# Changing a minibinder against FlgC

The target is the flagellar basal-body rod protein FlgC from Verrucomicrobiota.

Target sequence: MNIMPGIESTSSALAAEKLRLNLIAQNIANAQTTKDVNGQAYKRKYAVFEAYMTPEQAAPGIDTQGVRVSGVKEDMTPGLKIFNPQHPHADKNGMVEYPNVQLSNEMVDMIMASRAYEANLNVVKTSYQMAQQALNLGK

Starting binder: DDLFIRFLRIFRRVLRLMARFMRKSDDDDDDDDDDSEELREFFQKDLRRAPRLFLRAQQADDDDEEEREELLKEAIKKLKELEKILEKD

Folding the sequences together gives this model.
Amino acid sequence: MNIMPGIESTSSALAAEKLRLNLIAQNIANAQTTKDVNGQAYKRKYAVFEAYMTPEQAAPGIDTQGVRVSGVKEDMTPGLKIFNPQHPHADKNGMVEYPNVQLSNEMVDMIMASRAYEANLNVVKTSYQMAQQALNLGK
Amino acid sequence: DDLFIRFLRIFRRVLRLMARFMRKSDDDDDDDDDDSEELREFFQKDLRRAPRLFLRAQQADDDDEEEREELLKEAIKKLKELEKILEKD
Repeated sequence: MNIMPGIESTSSALAAEKLRLNLIAQNIANAQTTKDVNGQAYKRKYAVFEAYMTPEQAAPGIDTQGVRVSGVKEDMTPGLKIFNPQHPHADKNGMVEYPNVQLSNEMVDMIMASRAYEANLNVVKTSYQMAQQALNLGK
Repeated sequence: DDLFIRFLRIFRRVLRLMARFMRKSDDDDDDDDDDSEELREFFQKDLRRAPRLFLRAQQADDDDEEEREELLKEAIKKLKELEKILEKD
């Protein structure tokens, strides 16, 4: 049985949010990458999350204790194709496929994810301070 | 960890300024089109530098904290330079 479930939930949320921050940063950094290492336009990446139980909680009727990343997926929506035969990555028809990254959406997502990360980090810090104070009082 | 939070804060500020700039660009019908598009492309290209440095910092070895700090400091520096340009209108 987990006697501090709020700290574990917030800590797993921190890890999930940090991955989300990294993926959003990768999307922003590659918003104009028309040819990646595979010769294709960059595809937007995102994290998929799932609930989980700790091993100490594997009892009937106990569902979840937190959230973890189940994977990283690519958004397979086709990007915009633009006729630009002068572009070095134009195909034989003169078309260039651009990433399916909408920079304005990624910018909003980064703002929200970074605020969530900072808030969760403050909760973790406060919880450790309260736990340490409780130990000091027990002396 | 302080440096990571400082990066996030300056990045949020720059992103808000960039969003405002991009809305003004779309709304101005009486601008000379070539100059406005070149400036928009410059800011979008320049914006990508800081996330690249941030990603390299996240990939640094755990026992190479000096490299991680240098990359984050450089990312913050690039964002502050961009902030100054965007605030001047």

All structures and shifts in binding are computed by a model that scores predicted interfaces; none is measured.

## Trial 1

Problem: The starting binder is the first parent, the design to beat. How does R48L, in its second helix, compare?

Solution: It is predicted to bind worse. Arg48 lies against target Ile28, Ala29 and Gln32, whereas leucine misses Gln32. Binder Ile5 also loses target Glu118. A long side chain with a polar tip may better suit this partly polar patch.

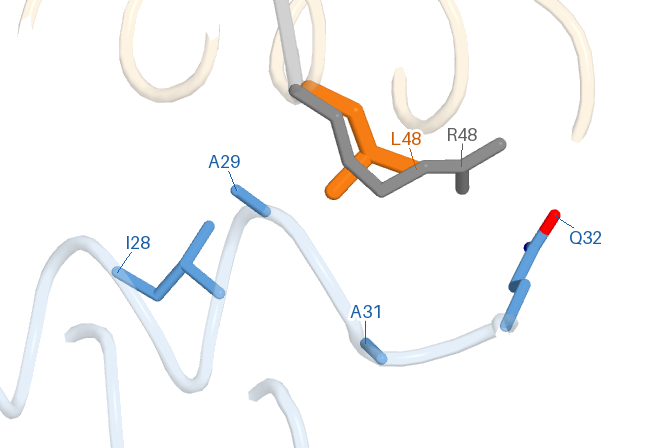
R48L, with the old side chain gray, the new one orange, and target Ile28, Ala29, Ala31 and Gln32 blue. Here and below, any dashes link polar atoms that lie close in one sampled model; a bond that most other predictions lack is treated as absent in the text.

## Trial 2

Problem: What does P51Y do in the second helix?

Solution: Predicted binding is far weaker. Pro51 rests on target Ala25 and Ile28, and the tyrosine variant cannot be placed reliably. Its large ring probably does not fit where the helices meet.

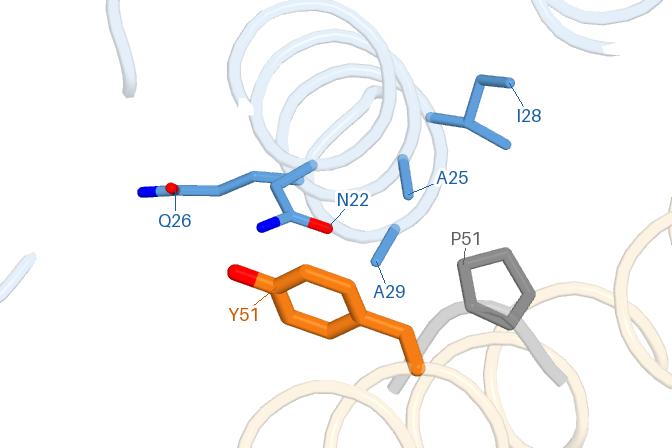
P51Y beside target Ala25, Ile28 and Ala29.

## Trial 3

Problem: How does R12G fare in the first helix?

Solution: It is inferior by the score. Arg12 touches target Ile111, Ser114 and Arg115, hydrogen-bonds to Ser114 and forms a salt bridge with Glu118. Glycine gives no dependable pose. Those interactions seem to outweigh any repulsion from Arg115, and glycine may also loosen the helix.

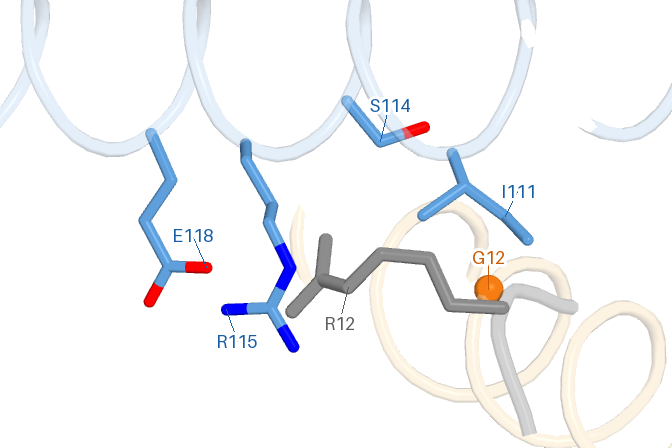
R12G with target Ile111, Ser114, Arg115 and Glu118.

## Trial 4

Problem: What follows from R9N, a turn earlier?

Solution: The change is computed to be unfavorable. Arg9 also forms a salt bridge with target Glu118. The variant's placement is uncertain, but short, neutral asparagine cannot supply that charge pairing, which likely explains the loss.

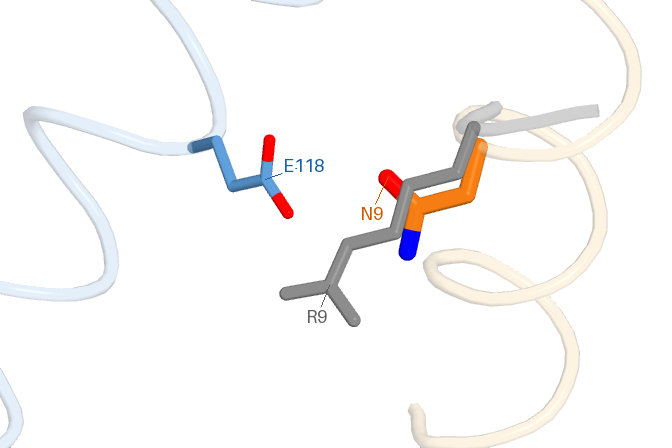
R9N near target Glu118.

## Trial 5

Problem: How does R12M, a long but uncharged replacement, compare?

Solution: It is predicted to bind far worse. Methionine cannot reproduce arginine's polar bonds to target Ser114 and Glu118. With no trustworthy pose, the contacts do not explain why the penalty exceeds glycine's.

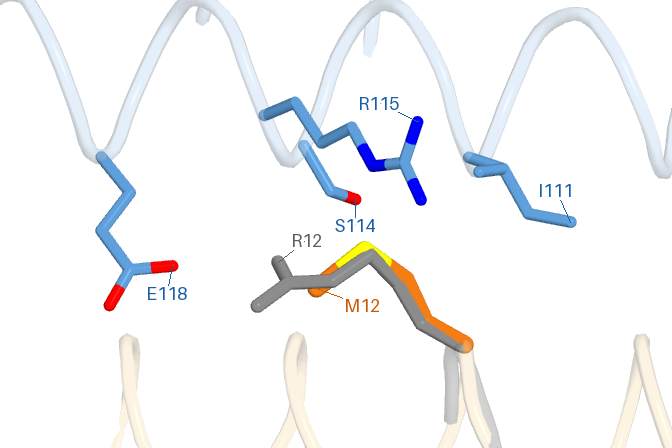
R12M with target Ile111, Ser114, Arg115 and Glu118.

## Trial 6

Problem: What is the effect of P51A in the second helix?

Solution: Predicted binding is far stronger, and this design becomes the parent. Ala51 keeps proline's contacts with target Ala25 and Ile28 and adds Ala29. Binder Arg52 and Gln58 settle against target Ala29 and Asn22, respectively, while binder Met18, Arg48 and Phe54 lose contacts. Alanine probably succeeds by staying small while restoring the helical backbone hydrogen bond that proline cannot donate.

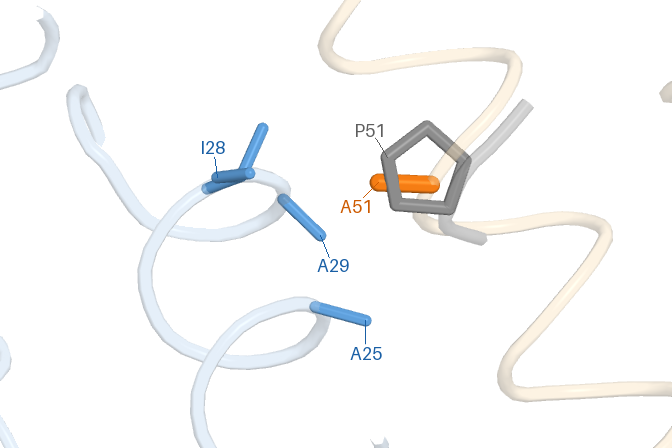
P51A beside target Ala25, Ile28 and Ala29.

## Trial 7

Problem: With P51A carried forward, what does R16W do in the first helix?

Solution: Predicted binding is essentially unchanged, so the parent stays. Arg16 leans on target Ile111, near the like-charged Arg115, while tryptophan only grazes Ile111. Reduced repulsion may offset reduced packing.

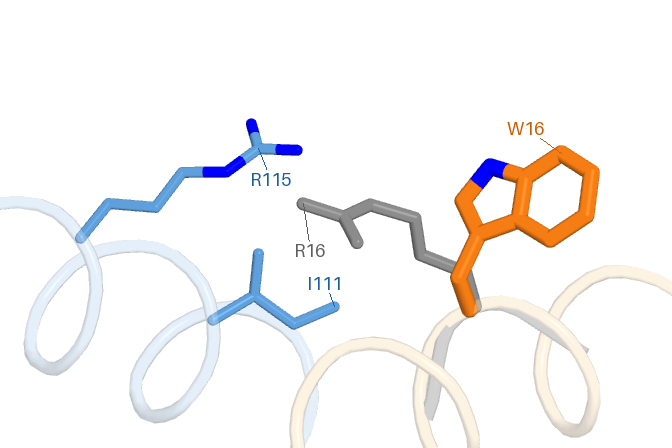
R16W near target Ile111 and Arg115.

## Trial 8

Problem: R12K keeps the positive charge. How does it fare?

Solution: By the score, it is inferior. Lysine still touches target Ile111 and Ser114 and pairs with Glu118, but loses the hydrogen bonds to Ser114 and the packing against Arg115. Binder Ile5 and Leu55 also shed contacts. Charge alone appears insufficient without arginine's broad, hydrogen-bonding guanidinium group.

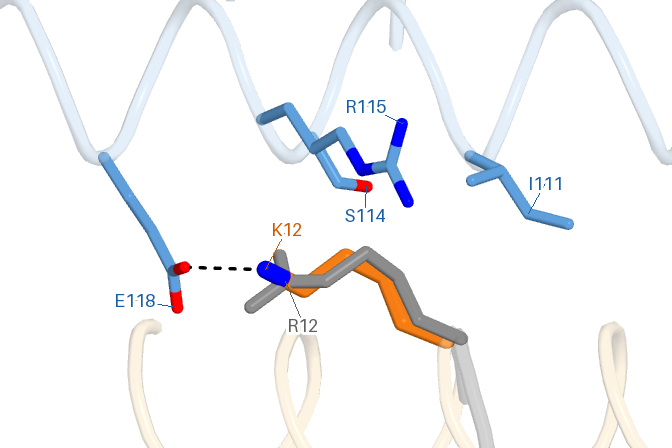
R12K with target Ile111, Ser114, Arg115 and Glu118.

## Trial 9

Problem: What happens when L8I swaps isomers in the first helix?

Solution: Predicted binding is weaker. Leu8 sits against target Leu21 and Ser114; isoleucine keeps Ser114 but trades Leu21 for Tyr117. Contacts shift elsewhere too, with binder Leu55 and Gln58 leaving target Asn22. Branching nearer the backbone may prevent the reach to Leu21.

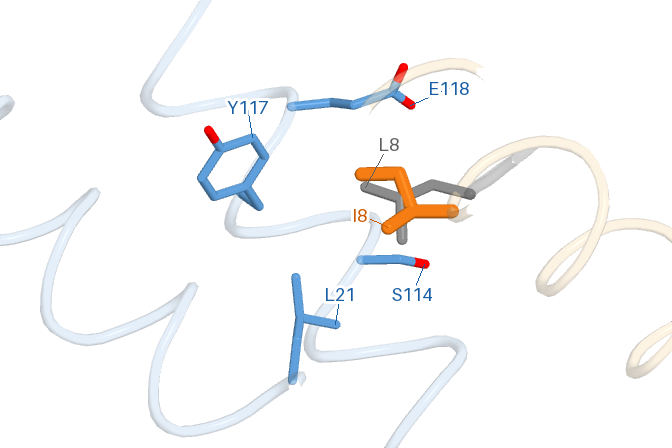
L8I among target Leu21, Ser114, Tyr117 and Glu118.

## Trial 10

Problem: How does Q44W, in the second helix, affect the design?

Solution: It is computed to be strongly unfavorable. Gln44 touches target Leu103. Tryptophan also reaches target Met107, but binder Leu47 loses that same residue, and binder Leu55 loses target Asn22. The bulky ring seems to displace existing packing.

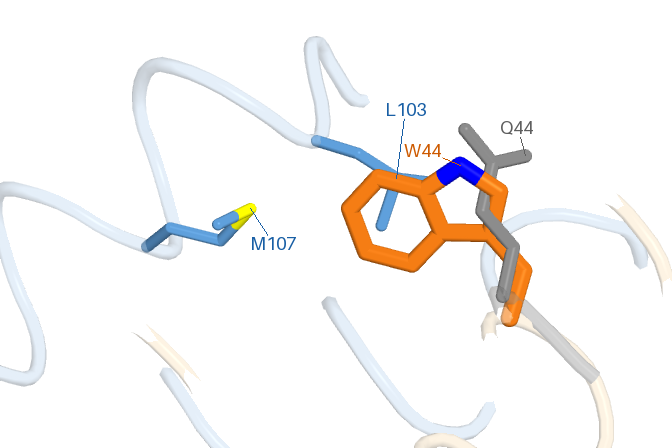
Q44W beside target Leu103 and Met107.

## Trial 11

Problem: What comes of R52P, next to binder Ala51?

Solution: The variant is predicted to bind far worse. Proline still touches target Ala29 but lacks arginine's hydrogen bond to that residue's backbone, and binder Phe54 gains target Leu21 and Asn22. The larger cost is plausibly proline's distortion of the second helix.

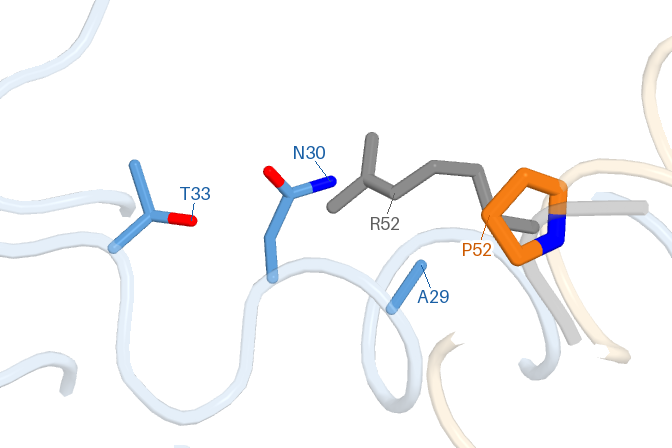
R52P near target Ala29, Asn30 and Thr33.

## Trial 12

Problem: How does A19L fare in the first helix?

Solution: It is superior by the score and becomes the parent. Ala19 hardly reaches target Met107, whereas leucine lies across Ser104, Met107 and Val108. Binder Met18 regains target Met107, though binder Ala51 loses target Ala25. Leucine probably covers a largely hydrophobic surface that alanine leaves open.

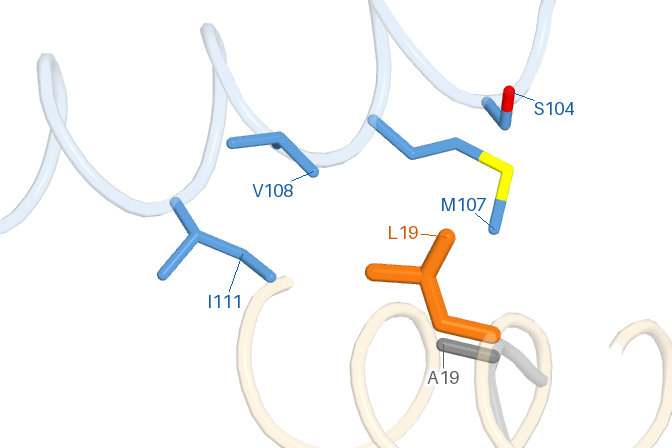
A19L with target Ser104, Met107, Val108 and Ile111.

## Trial 13

Problem: The parent now carries P51A and A19L. What does the loop change D33E do?

Solution: It is level by the score and is not kept. Neither acidic side chain makes lasting contact with the target, so the extra length probably matters little.

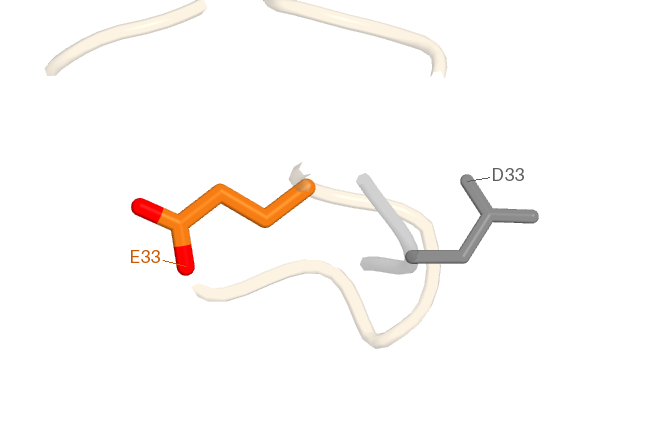
D33E, with no target residue near enough to draw.

## Trial 14

Problem: What happens when Q44E adds a negative charge to the second helix?

Solution: Predicted binding holds steady, and the parent is retained. Glutamate meets target Leu103 as glutamine does. Given the tryptophan result, size appears to matter more here than charge.

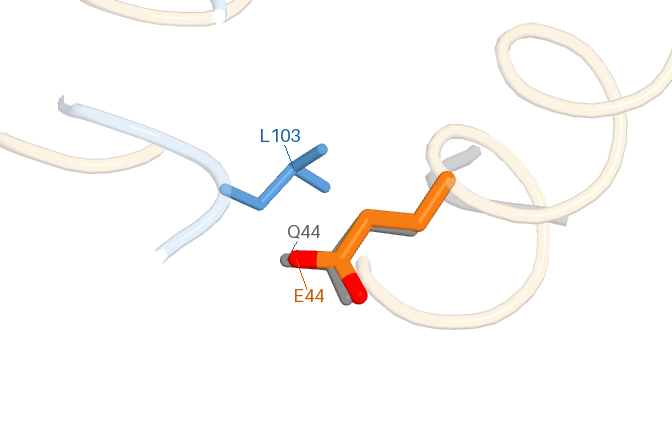
Q44E beside target Leu103.

## Trial 15

Problem: How does L8R, in the first helix, compare?

Solution: It is far inferior by the score. Leucine nestles against target Leu21 and Ser114, but the arginine variant has no reliable placement. Burying a long, charged side chain there is likely costly.

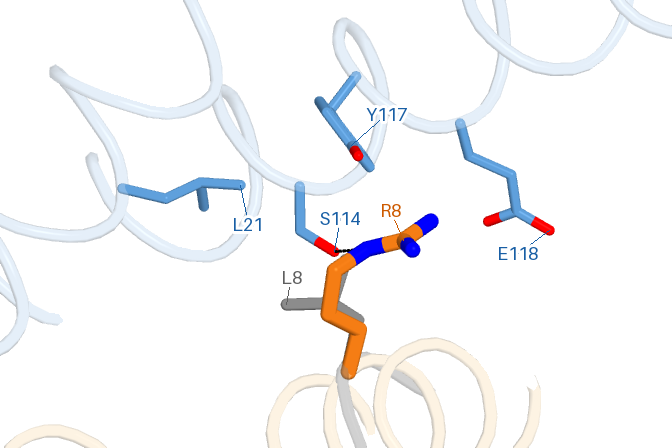
L8R among target Leu21, Ser114, Tyr117 and Glu118.

## Trial 16

Problem: What about L8H at the same position?

Solution: The change is computed to be unfavorable. Histidine keeps the contacts with target Leu21 and Ser114 and even hydrogen-bonds to Ser114, so contacts alone do not explain this. The bond may not repay the cost of stripping water from a polar ring.

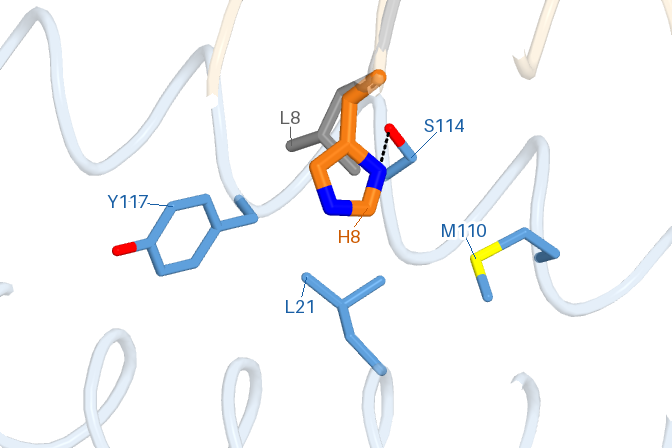
L8H among target Leu21, Met110, Ser114 and Tyr117.

## Trial 17

Problem: What does M18L do in the first helix?

Solution: It is computed to be roughly neutral and is not adopted. Both side chains rest on target Met107, suggesting that either hydrophobic shape serves.

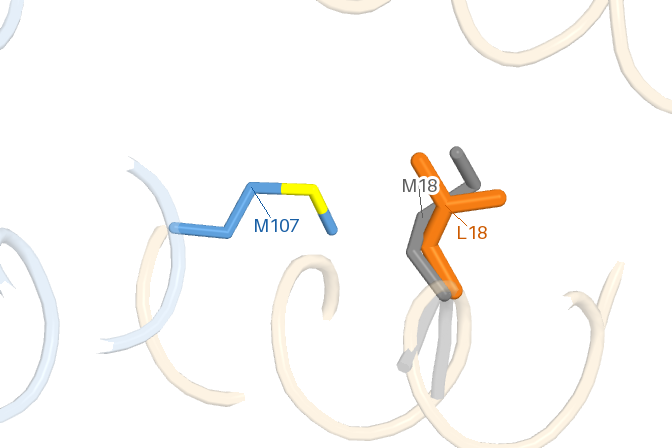
M18L beside target Met107.

## Trial 18

Problem: How does R52Q fare in the second helix?

Solution: It is predicted to bind about as well as the parent, which stays. In this parent, Arg52 only brushes target Ala29, as does glutamine. This supports the inference that proline's earlier penalty comes mainly from its backbone.

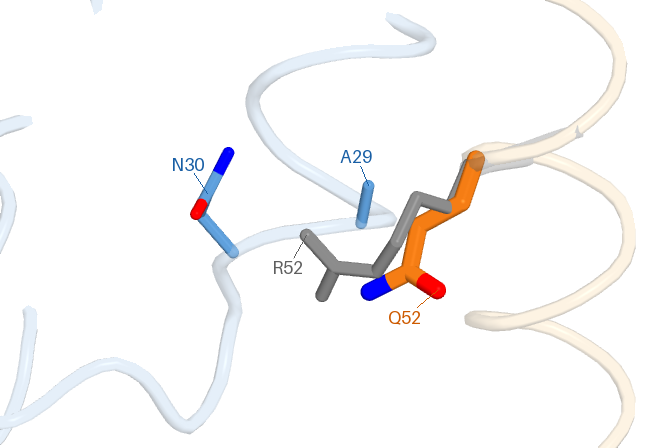
R52Q near target Ala29 and Asn30.

## What the predictions favor

The best design carries P51A and A19L and is predicted to bind far better than the start.

Final binder: DDLFIRFLRIFRRVLRLMLRFMRKSDDDDDDDDDDSEELREFFQKDLRRAARLFLRAQQADDDDEEEREELLKEAIKKLKELEKILEKD

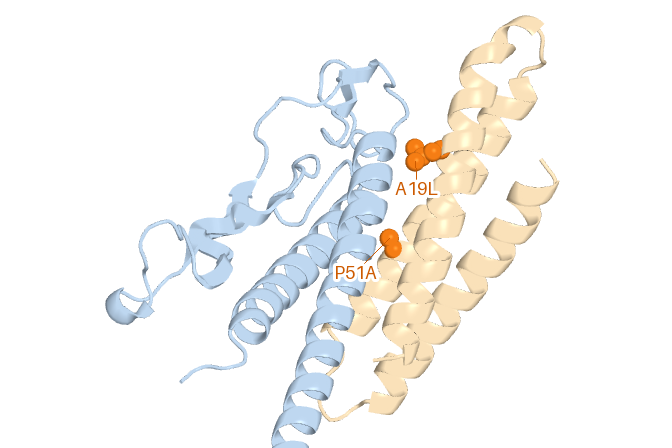
The final complex, with the target pale blue, the binder pale orange, and the side chains changed by A19L and P51A as orange spheres.

The predictions favor two binder helices that combine close hydrophobic packing with a polar anchor. In the first helix, Arg9 and Arg12 supply that anchor by pairing with target Glu118, and even lysine falls short at position 12. Binder position 8 prefers leucine, against target Leu21 and Ser114, over isoleucine, histidine or arginine. Binder Leu15, Met18 and Leu19 gather around target Met107; position 19 benefits from leucine's reach, and position 18 accepts methionine or leucine.

In the second helix, binder position 51 favors small, helix-forming alanine against target Ile28 and Ala29, and position 48 favors arginine, which reaches target Gln32, over leucine. Binder position 44 tolerates glutamine or glutamate, and position 52 arginine or glutamine. Binder Phe4, Ile5, Phe11, Met22, Leu47, Phe54, Leu55 and Gln58 also line the modelled interface, but their preferences, like those of Leu15, are untested.

The predictions argue against large aromatics at binder positions 44 and 51, proline at 51 or 52, and replacing the anchoring arginines. An added contact is no guarantee of improvement, especially when it displaces a neighbor or puts a polar group in a hydrophobic site.